# Substitutions in a minibinder against an FAD-binding oxidoreductase

The target was an FAD-binding oxidoreductase from Gammaproteobacteria, or possibly one domain of it.

Target sequence: MKPLLCMMLMCVLSGYTVADTLKPFTTDGCSSFPDGTVHEKTLWKSCCTAHDVSYWKGGTYQQRLEADNALKACVAKVGKPAVAEVMLAGVRVGGSPLWPTEFRWGYGWSYFRWYGELTVEEQGQVETLKP

Starting binder sequence: SPEEERRQRNIAEILAIYDKVLEKVSGGVTEDLKRAFRNGMKRILEKGNADTLEKFLEEFKKEFQ

Here is the predicted structure of the unmutated complex.
């Protein structure tokens, strides 16, 4: 059996198990929120990019809370603690897995998912595809 | 419609809570930046149907009451 045909057959069999597939990581910074100020237009964009890695893979409610608090800490560290508070409140609202958005908690998975531990297989996909 | 009116009421209630967060922010955030955050939140909420917004309002109240 040729390697290419074997790889295509293995992908088809994985689809038959109805397992969710993790999309490659993508980010658009802070999405609907500003990435920075008028004078420093990307000042906290890297904070949002790091937060997007956590949101891409999803997980438990506690893990989302930890990711959101890490975003707050990151934005405060670049010297914008007031923005950090506004950003935290924003992602506590806008990041819920209930939203049909590109930046919802667990947005890397093809299927809608609620909060919950990733399976061993899903964690393997994260390790393979993480930036 | 009654569903659209319910949706708009849920959006307004969530924005009212977020506005309290924006009011508490001092010195380090310009009015233009506050407006940009509020507009971003509104854009997110406008993607929700009435039922989704209602569930979300309940979660938001738990975190900010």
């Amino acid at each position: 059996m040729k390697p290419l045909l074997c790889m295509m057959l293995m992908c088809v069999l994985s689809g038959y198990t109805v397992a969710d597939t993790l999309k490659p990581f993508t980010t658009d910074g802070c999405s609907s929120f500003p990435d920075g100020t008028v004078h420093e237009k990307t000042l906290w964009k890297s904070c949002c990019t790091a937060h997007d890695v956590s949101y891409w893979k999803g997980g438990t409610y506690q893990q989302r809370l930890e990711a959101d608090n890490a975003l707050k800490a990151c934005v405060a560290k670049v010297g914008k603690p007031a923005v950090a508070e506004v950003m935290l409140a924003g992602v506590r609202v806008g990041g819920s897995p209930l939203w049909p958005t590109e930046f919802r908690w667990g947005y890397g998975w093809s299927y809608f998912r609620w909060y919950g531990e990733l399976t061993v297989e899903e964690q393997g996909q994260v390790e393979t595809l993480k930036p | 419609s009654p569903e659209e009116e319910r949706r708009q009421r849920n959006i307004a209630e969530i924005l009212a809570i977020y506005d309290k967060v924006l009011e508490k922010v001092s010195g380090g955030v310009t009015e233009d930046l506050k407006r940009a955050f509020r507009n971003g939140m509104k854009r997110i909420l406008e993607k929700g149907n009435a039922d989704t917004l209602e569930k979300f309002l309940e979660e938001f109240k738990k975190e900010f009451q």

All structures and effects on binding described here were computed rather than measured.

## The surface around target Trp99

The first design carried L45Y in helix 2 of the binder, where the leucine rested against target Trp99. With this substitution in the sequence, predicted affinity was far lower. Tyr45 could not be placed reliably, so its contacts offered no explanation, though the ring may have been too bulky for the site.

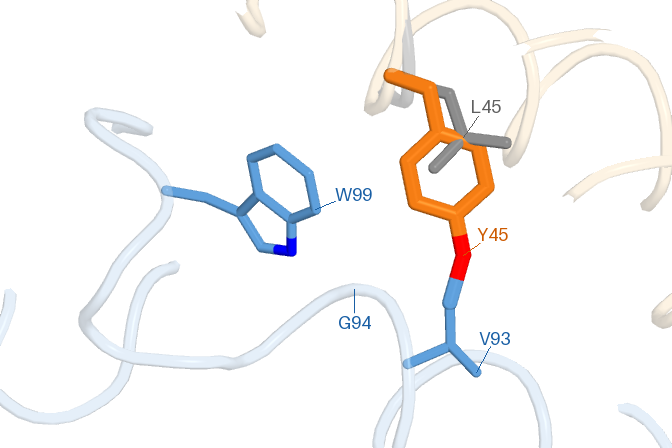
L45Y with target Val93, Gly94 and Trp99, showing the old side chain in gray, the new one in orange and target residues in blue. In every panel, a dashed line is a polar contact in that particular model; only those that persist from model to model count as bonds in the text.

I44A shortened the neighboring binder residue, which touched target Ser32, Phe33, Gly94, Trp99 and Phe103. According to the structural model, it greatly decreased binding. The resulting pose was uncertain, but a methyl group presumably could not span these target residues. The starting sequence remained the working design.

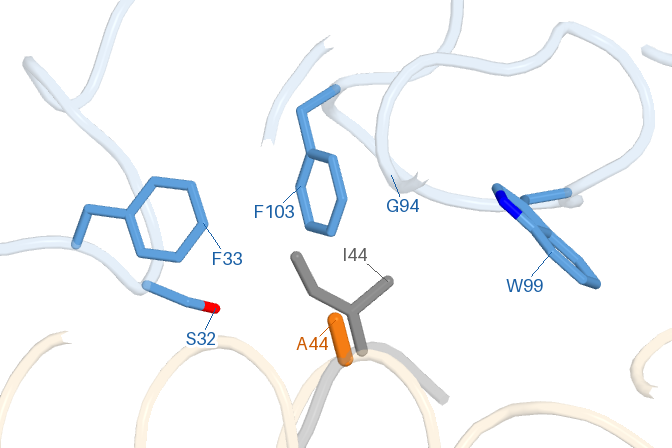
I44A among target Ser32, Phe33, Gly94, Trp99 and Phe103.

## Along the target helix, from Ala82 to Gly94

F64Y added a hydroxyl to a ring in binder helix 3 that lay against target Ala89. The variant was predicted to perform far better than the working design and replaced it. Tyr64 contacted target Ala89 and Arg92, while binder Tyr18 gained contact with target Val86. The hydroxyl may have suited this partly polar edge of the interface, while the ring still covered the alanine.

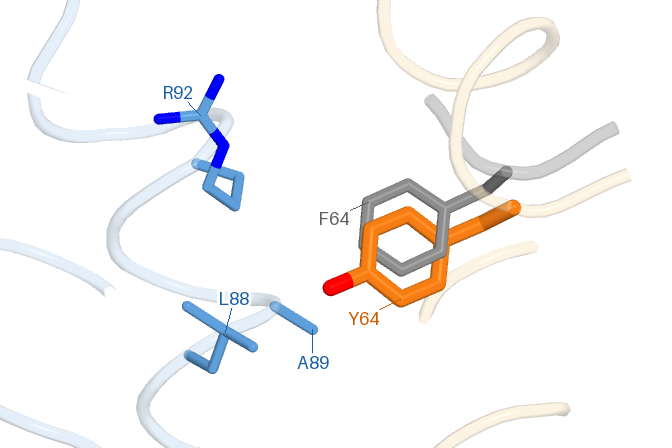
F64Y beside target Leu88, Ala89 and Arg92.

Y18I replaced a tyrosine in binder helix 1 that hydrogen-bonded to the backbone of target Val86 and lay across Val86, Ala89 and Gly90. Carrying it, the binder was expected to be much weaker than the working design. Ile18 touched only target Val93, and binder Val21 and Leu22 lost contacts with the same helix. A short, branched side chain probably could not cover the shallow alanine and glycine surface as a flat ring did.

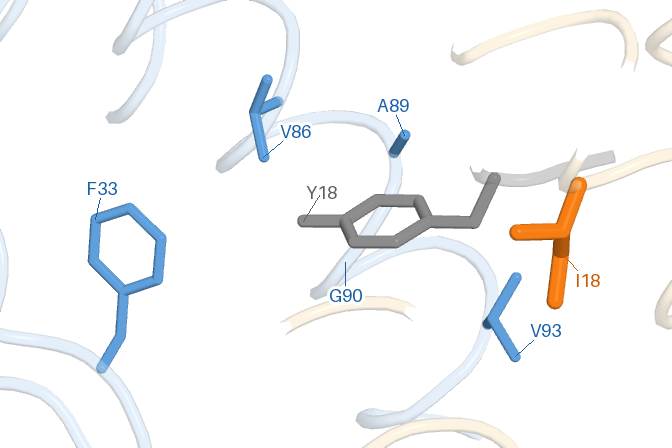
Y18I with target Phe33, Val86, Ala89, Gly90 and Val93.

L22G removed a side chain in binder helix 1 that leaned on target Val86. Computationally, this design bound comparably to the working design, and it was not kept. Gly22 hardly reached Val86. Elsewhere, binder Val25 and Phe60 gained contacts while Glu63 and Tyr64 lost some, suggesting that the leucine contributed little or that small adjustments made up for it.

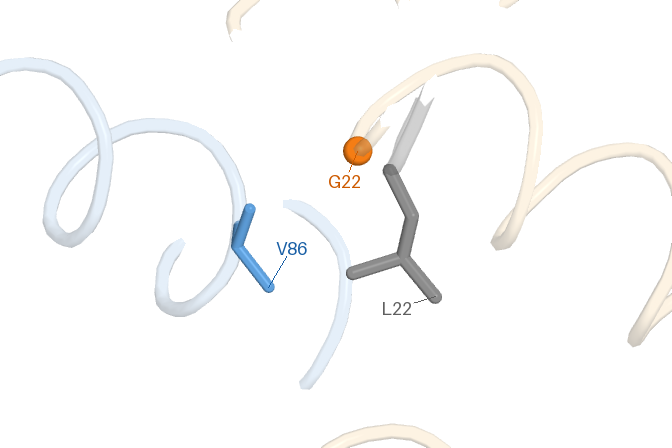
L22G next to target Val86.

F37L altered a central residue of binder helix 2, surrounded by target Phe33, Pro34, Trp44, Val83, Val86 and Met87. The substitution was a large setback for predicted binding. Leu37 reached only Phe33 and Val86, the binder shifted, and its Tyr18 lost the hydrogen bond to the target backbone. Leucine was apparently too small to fill this hydrophobic pocket and hold the binder in position.

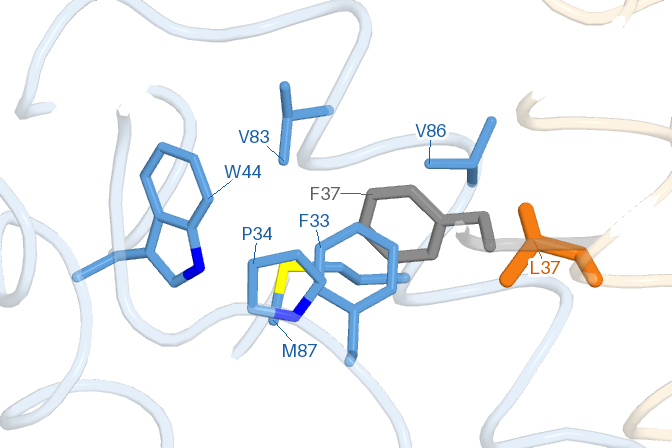
F37L among target Phe33, Pro34, Trp44, Val83, Val86 and Met87.

V29L lengthened a binder loop residue, between helices 1 and 2, that touched target Ala82 and Val83. Once it was in the sequence, computed affinity was higher, and the substitution was carried forward alongside F64Y. Leu29 kept the same partners. Binder Val25, Lys47 and Phe60 gained contacts with target Glu85, Trp99 and Ala89, respectively, while others lapsed, including that of binder Tyr64 with target Arg92. Leucine may have fitted more snugly and subtly reseated the binder.

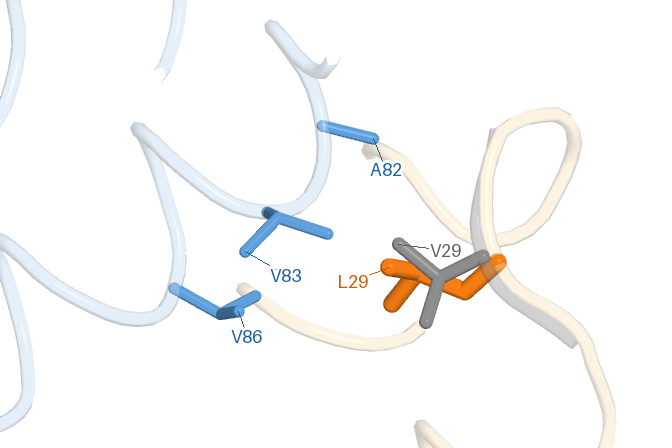
V29L beside target Ala82, Val83 and Val86.

L29F then put a ring in place of that leucine, opposite target Ala82 and Val83. In the structural model, binding fell sharply, so Leu29 stayed. Phe29 kept both partners and added target Val86, but binder Val25 and Lys47 lost their recently gained contacts. The site seemed to have a limit on size or shape that leucine met and a rigid ring exceeded.

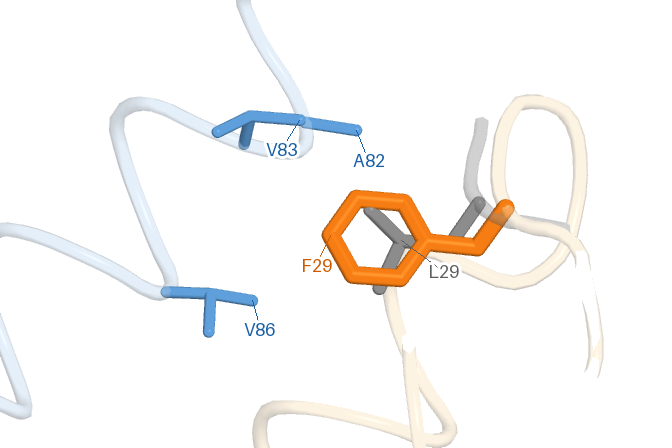
L29F with target Ala82, Val83 and Val86.

## Target loops at the rim

D32F replaced an aspartate in binder helix 2 that only grazed target Val38. The variant was predicted to perform on par with the working design and was set aside. Phe32 settled against Val38, while binder Ile44 lost contact with target Gly94. A hydrophobic contact this peripheral probably added little.

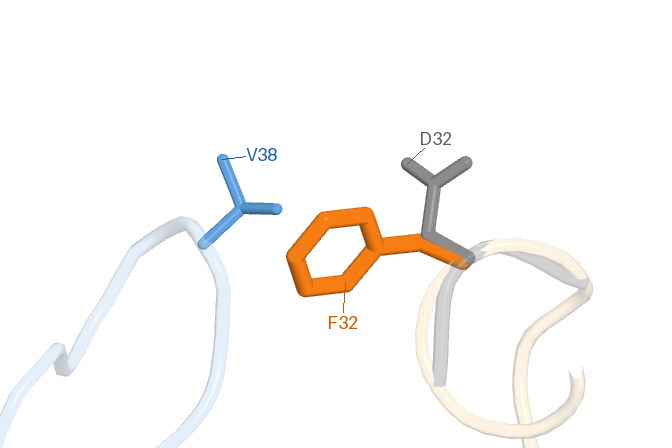
D32F next to target Val38.

T52I made a position in binder helix 3 more hydrophobic, where threonine had just brushed target Leu98. With it, the binder was expected to be no different in strength from the working design, which kept Thr52. Ile52 only skimmed target Leu98 and Trp99, and binder Lys47 lost contact with that tryptophan. The isoleucine likely sat too far away to bury much surface.

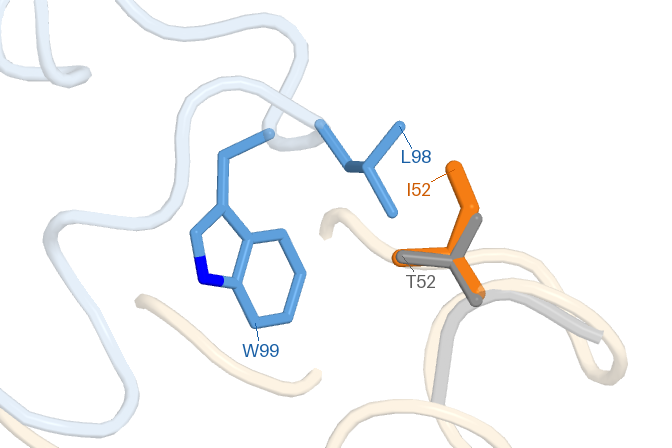
T52I near target Leu98 and Trp99.

K47I removed the charge from a residue in binder helix 2 that lay along target Trp99 and Thr101. Computationally, the design bound about as well as the working design, and it was not adopted. Ile47 met target Pro100 instead, in what appeared to be an even exchange of loop contacts.

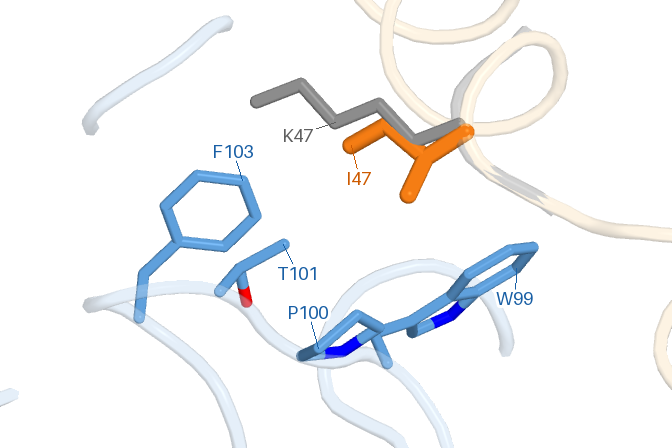
K47I with target Trp99, Pro100, Thr101 and Phe103.

## Around target Phe33, Ala89 and Val93

Y18S put a small polar residue in place of the binder tyrosine that covered target Val86 and Ala89 and hydrogen-bonded to the Val86 backbone. Introduced into the working design, it was a setback for modelled binding. Ser18 made only glancing contact with target Val93, and binder Val21 and Leu22 parted from Val86. As with isoleucine, loss of the ring was the likely cause, and a hydroxyl on so short a side chain did not compensate.

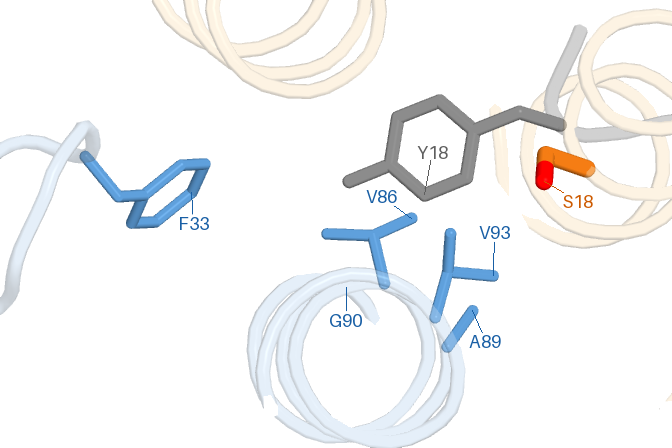
Y18S with target Phe33, Val86, Ala89, Gly90 and Val93.

I44R introduced a long, charged side chain where the binder's isoleucine touched target Ser32, Phe33, Gly94, Trp99 and Phe103. With arginine in place, predicted affinity was essentially unchanged, and Ile44 was retained. Arg44 stayed against target Phe33 and Phe103 and hydrogen-bonded to Ser32, as did the backbone of binder Gly40. Its aliphatic stem and these polar bonds plausibly offset the lost contacts, which alanine could not have done.

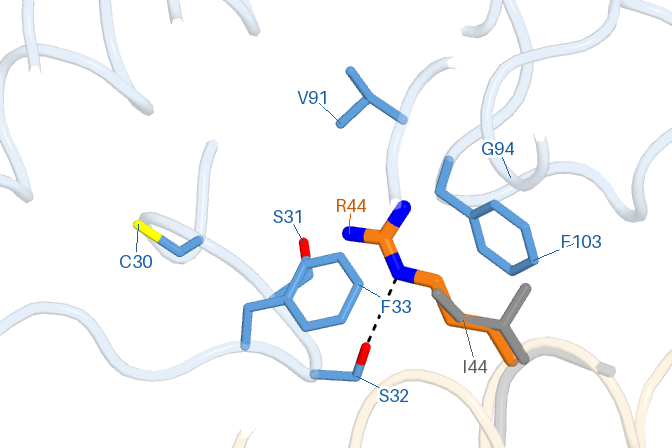
I44R among target residues including Ser32, Phe33, Gly94 and Phe103.

F60M exchanged a ring in binder helix 3, seated against target Ala89 and Val93, for a flexible chain. According to the model, it decreased binding, and Phe60 was kept. Met60 touched Val93 alone, suggesting that the broader, stiffer phenylalanine better bridged these successive turns of the target helix.

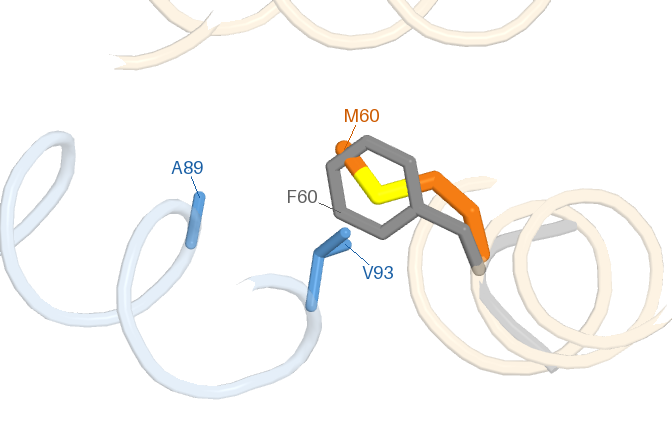
F60M beside target Ala89 and Val93.

Y18F removed the hydroxyl through which binder Tyr18, lying on target Val86 and Ala89, bonded to the Val86 backbone. In the prediction, this variant performed on par with the working design, which kept its tyrosine. Phe18 lost the hydrogen bond but still covered both residues. Together with the isoleucine and serine designs, this implied that the aromatic ring mattered more than the bond.

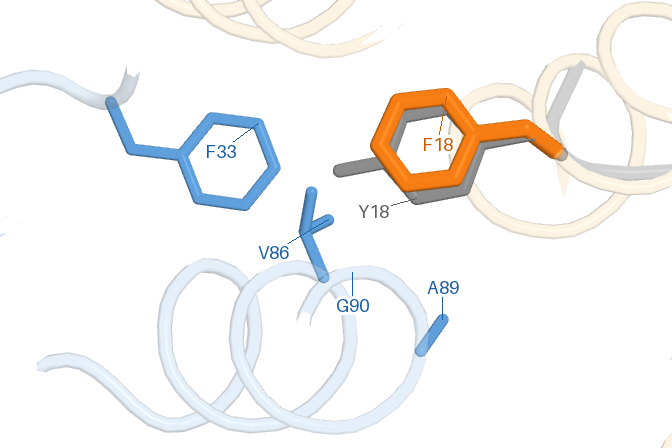
Y18F with target Phe33, Val86, Ala89 and Gly90.

## Binder helix 3 and target Ala89 to Trp99

Y64F restored the starting residue where the binder's tyrosine rested on target Ala89. Carrying it, the binder was predicted to be weaker than the working design, so Tyr64 stayed. Phe64 touched both Ala89 and target Arg92, making contact with that arginine an unlikely explanation for the earlier gain. Both comparisons favored the hydroxyl, although these contacts did not show why.

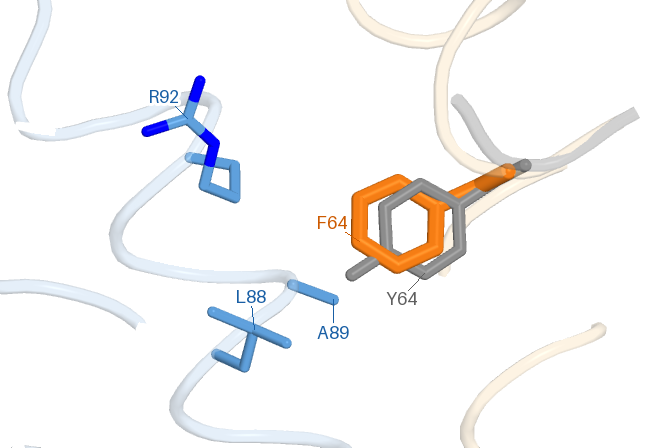
Y64F beside target Leu88, Ala89 and Arg92.

E63R reversed the charge of a binder glutamate that lay against target Arg92 and formed a salt bridge with it. Computationally, this design bound less favorably than the working design and was dropped. Arg63 sat close to Arg92, most likely turning an attraction into a repulsion.

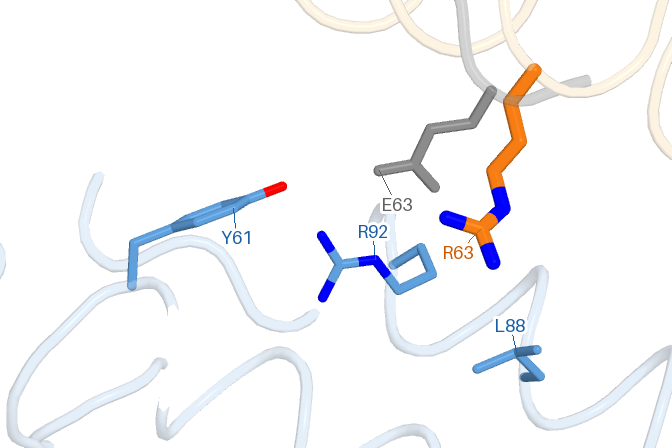
E63R with target Tyr61, Leu88 and Arg92.

F56I put a smaller, branched side chain in place of a binder ring that touched target Val93, Ser96, Leu98 and Trp99. The substitution was an improvement for predicted binding and entered the working design. Ile56 kept only Val93 and Trp99, but binder Ile14, Tyr18 and Thr52 gained contacts with target Val93, Gly90 and Trp99, respectively. Less bulk here may have let the surrounding binder surface settle closer.

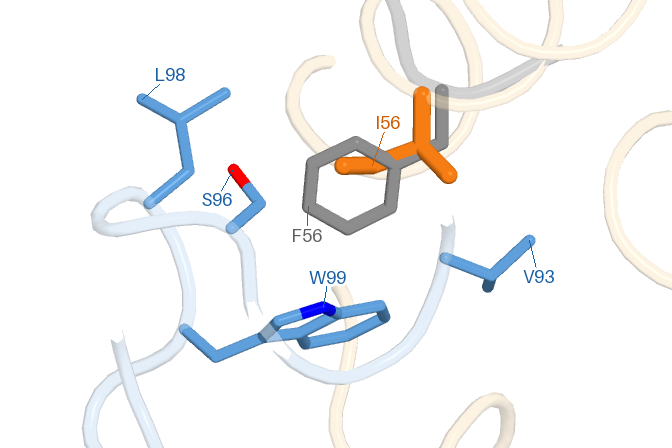
F56I among target Val93, Ser96, Leu98 and Trp99.

## The whole interface

The best design combined F64Y, V29L and F56I. It was predicted to bind far better than the starting binder, and its interface was modelled with confidence. In that model, binder Tyr64 hydrogen-bonded to the backbone of target Ala89, a possible reason for the preference for tyrosine.

Final binder sequence: SPEEERRQRNIAEILAIYDKVLEKVSGGLTEDLKRAFRNGMKRILEKGNADTLEKILEEFKKEYQ

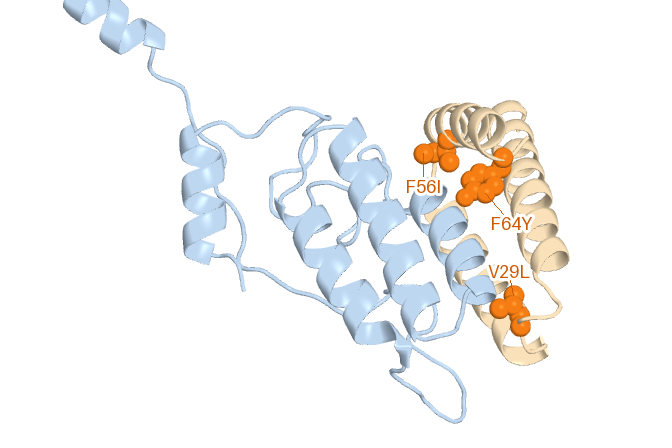
The final complex, with the target in pale blue, the binder in pale orange and the side chains that differ from the start as orange spheres.

The predictions favored a largely hydrophobic binder face covering the target helix from Ala82 to Gly94 and the loops around target Phe33 and Trp99. Aromatic binder residues carried much of this interface: phenylalanine at 37 in the pocket beside target Trp44, tyrosine or phenylalanine at 18, phenylalanine at 60 and tyrosine at 64. Binder position 44 needed enough length to reach target Phe33 and Phe103, which isoleucine and arginine both supplied, and glutamate at 63 complemented target Arg92.

At binder positions 29, 45 and 56, the predictions preferred medium-sized aliphatic residues to the rings tried, with leucine at the first two and isoleucine at the third. The substitutions tried at 22, 32, 47 and 52 made little computed difference. By these predictions, the changes to avoid were removing the rings at 18, 37 or 60, cutting position 44 back to alanine, placing bulky rings at 29 or 45, and setting a positive charge opposite target Arg92.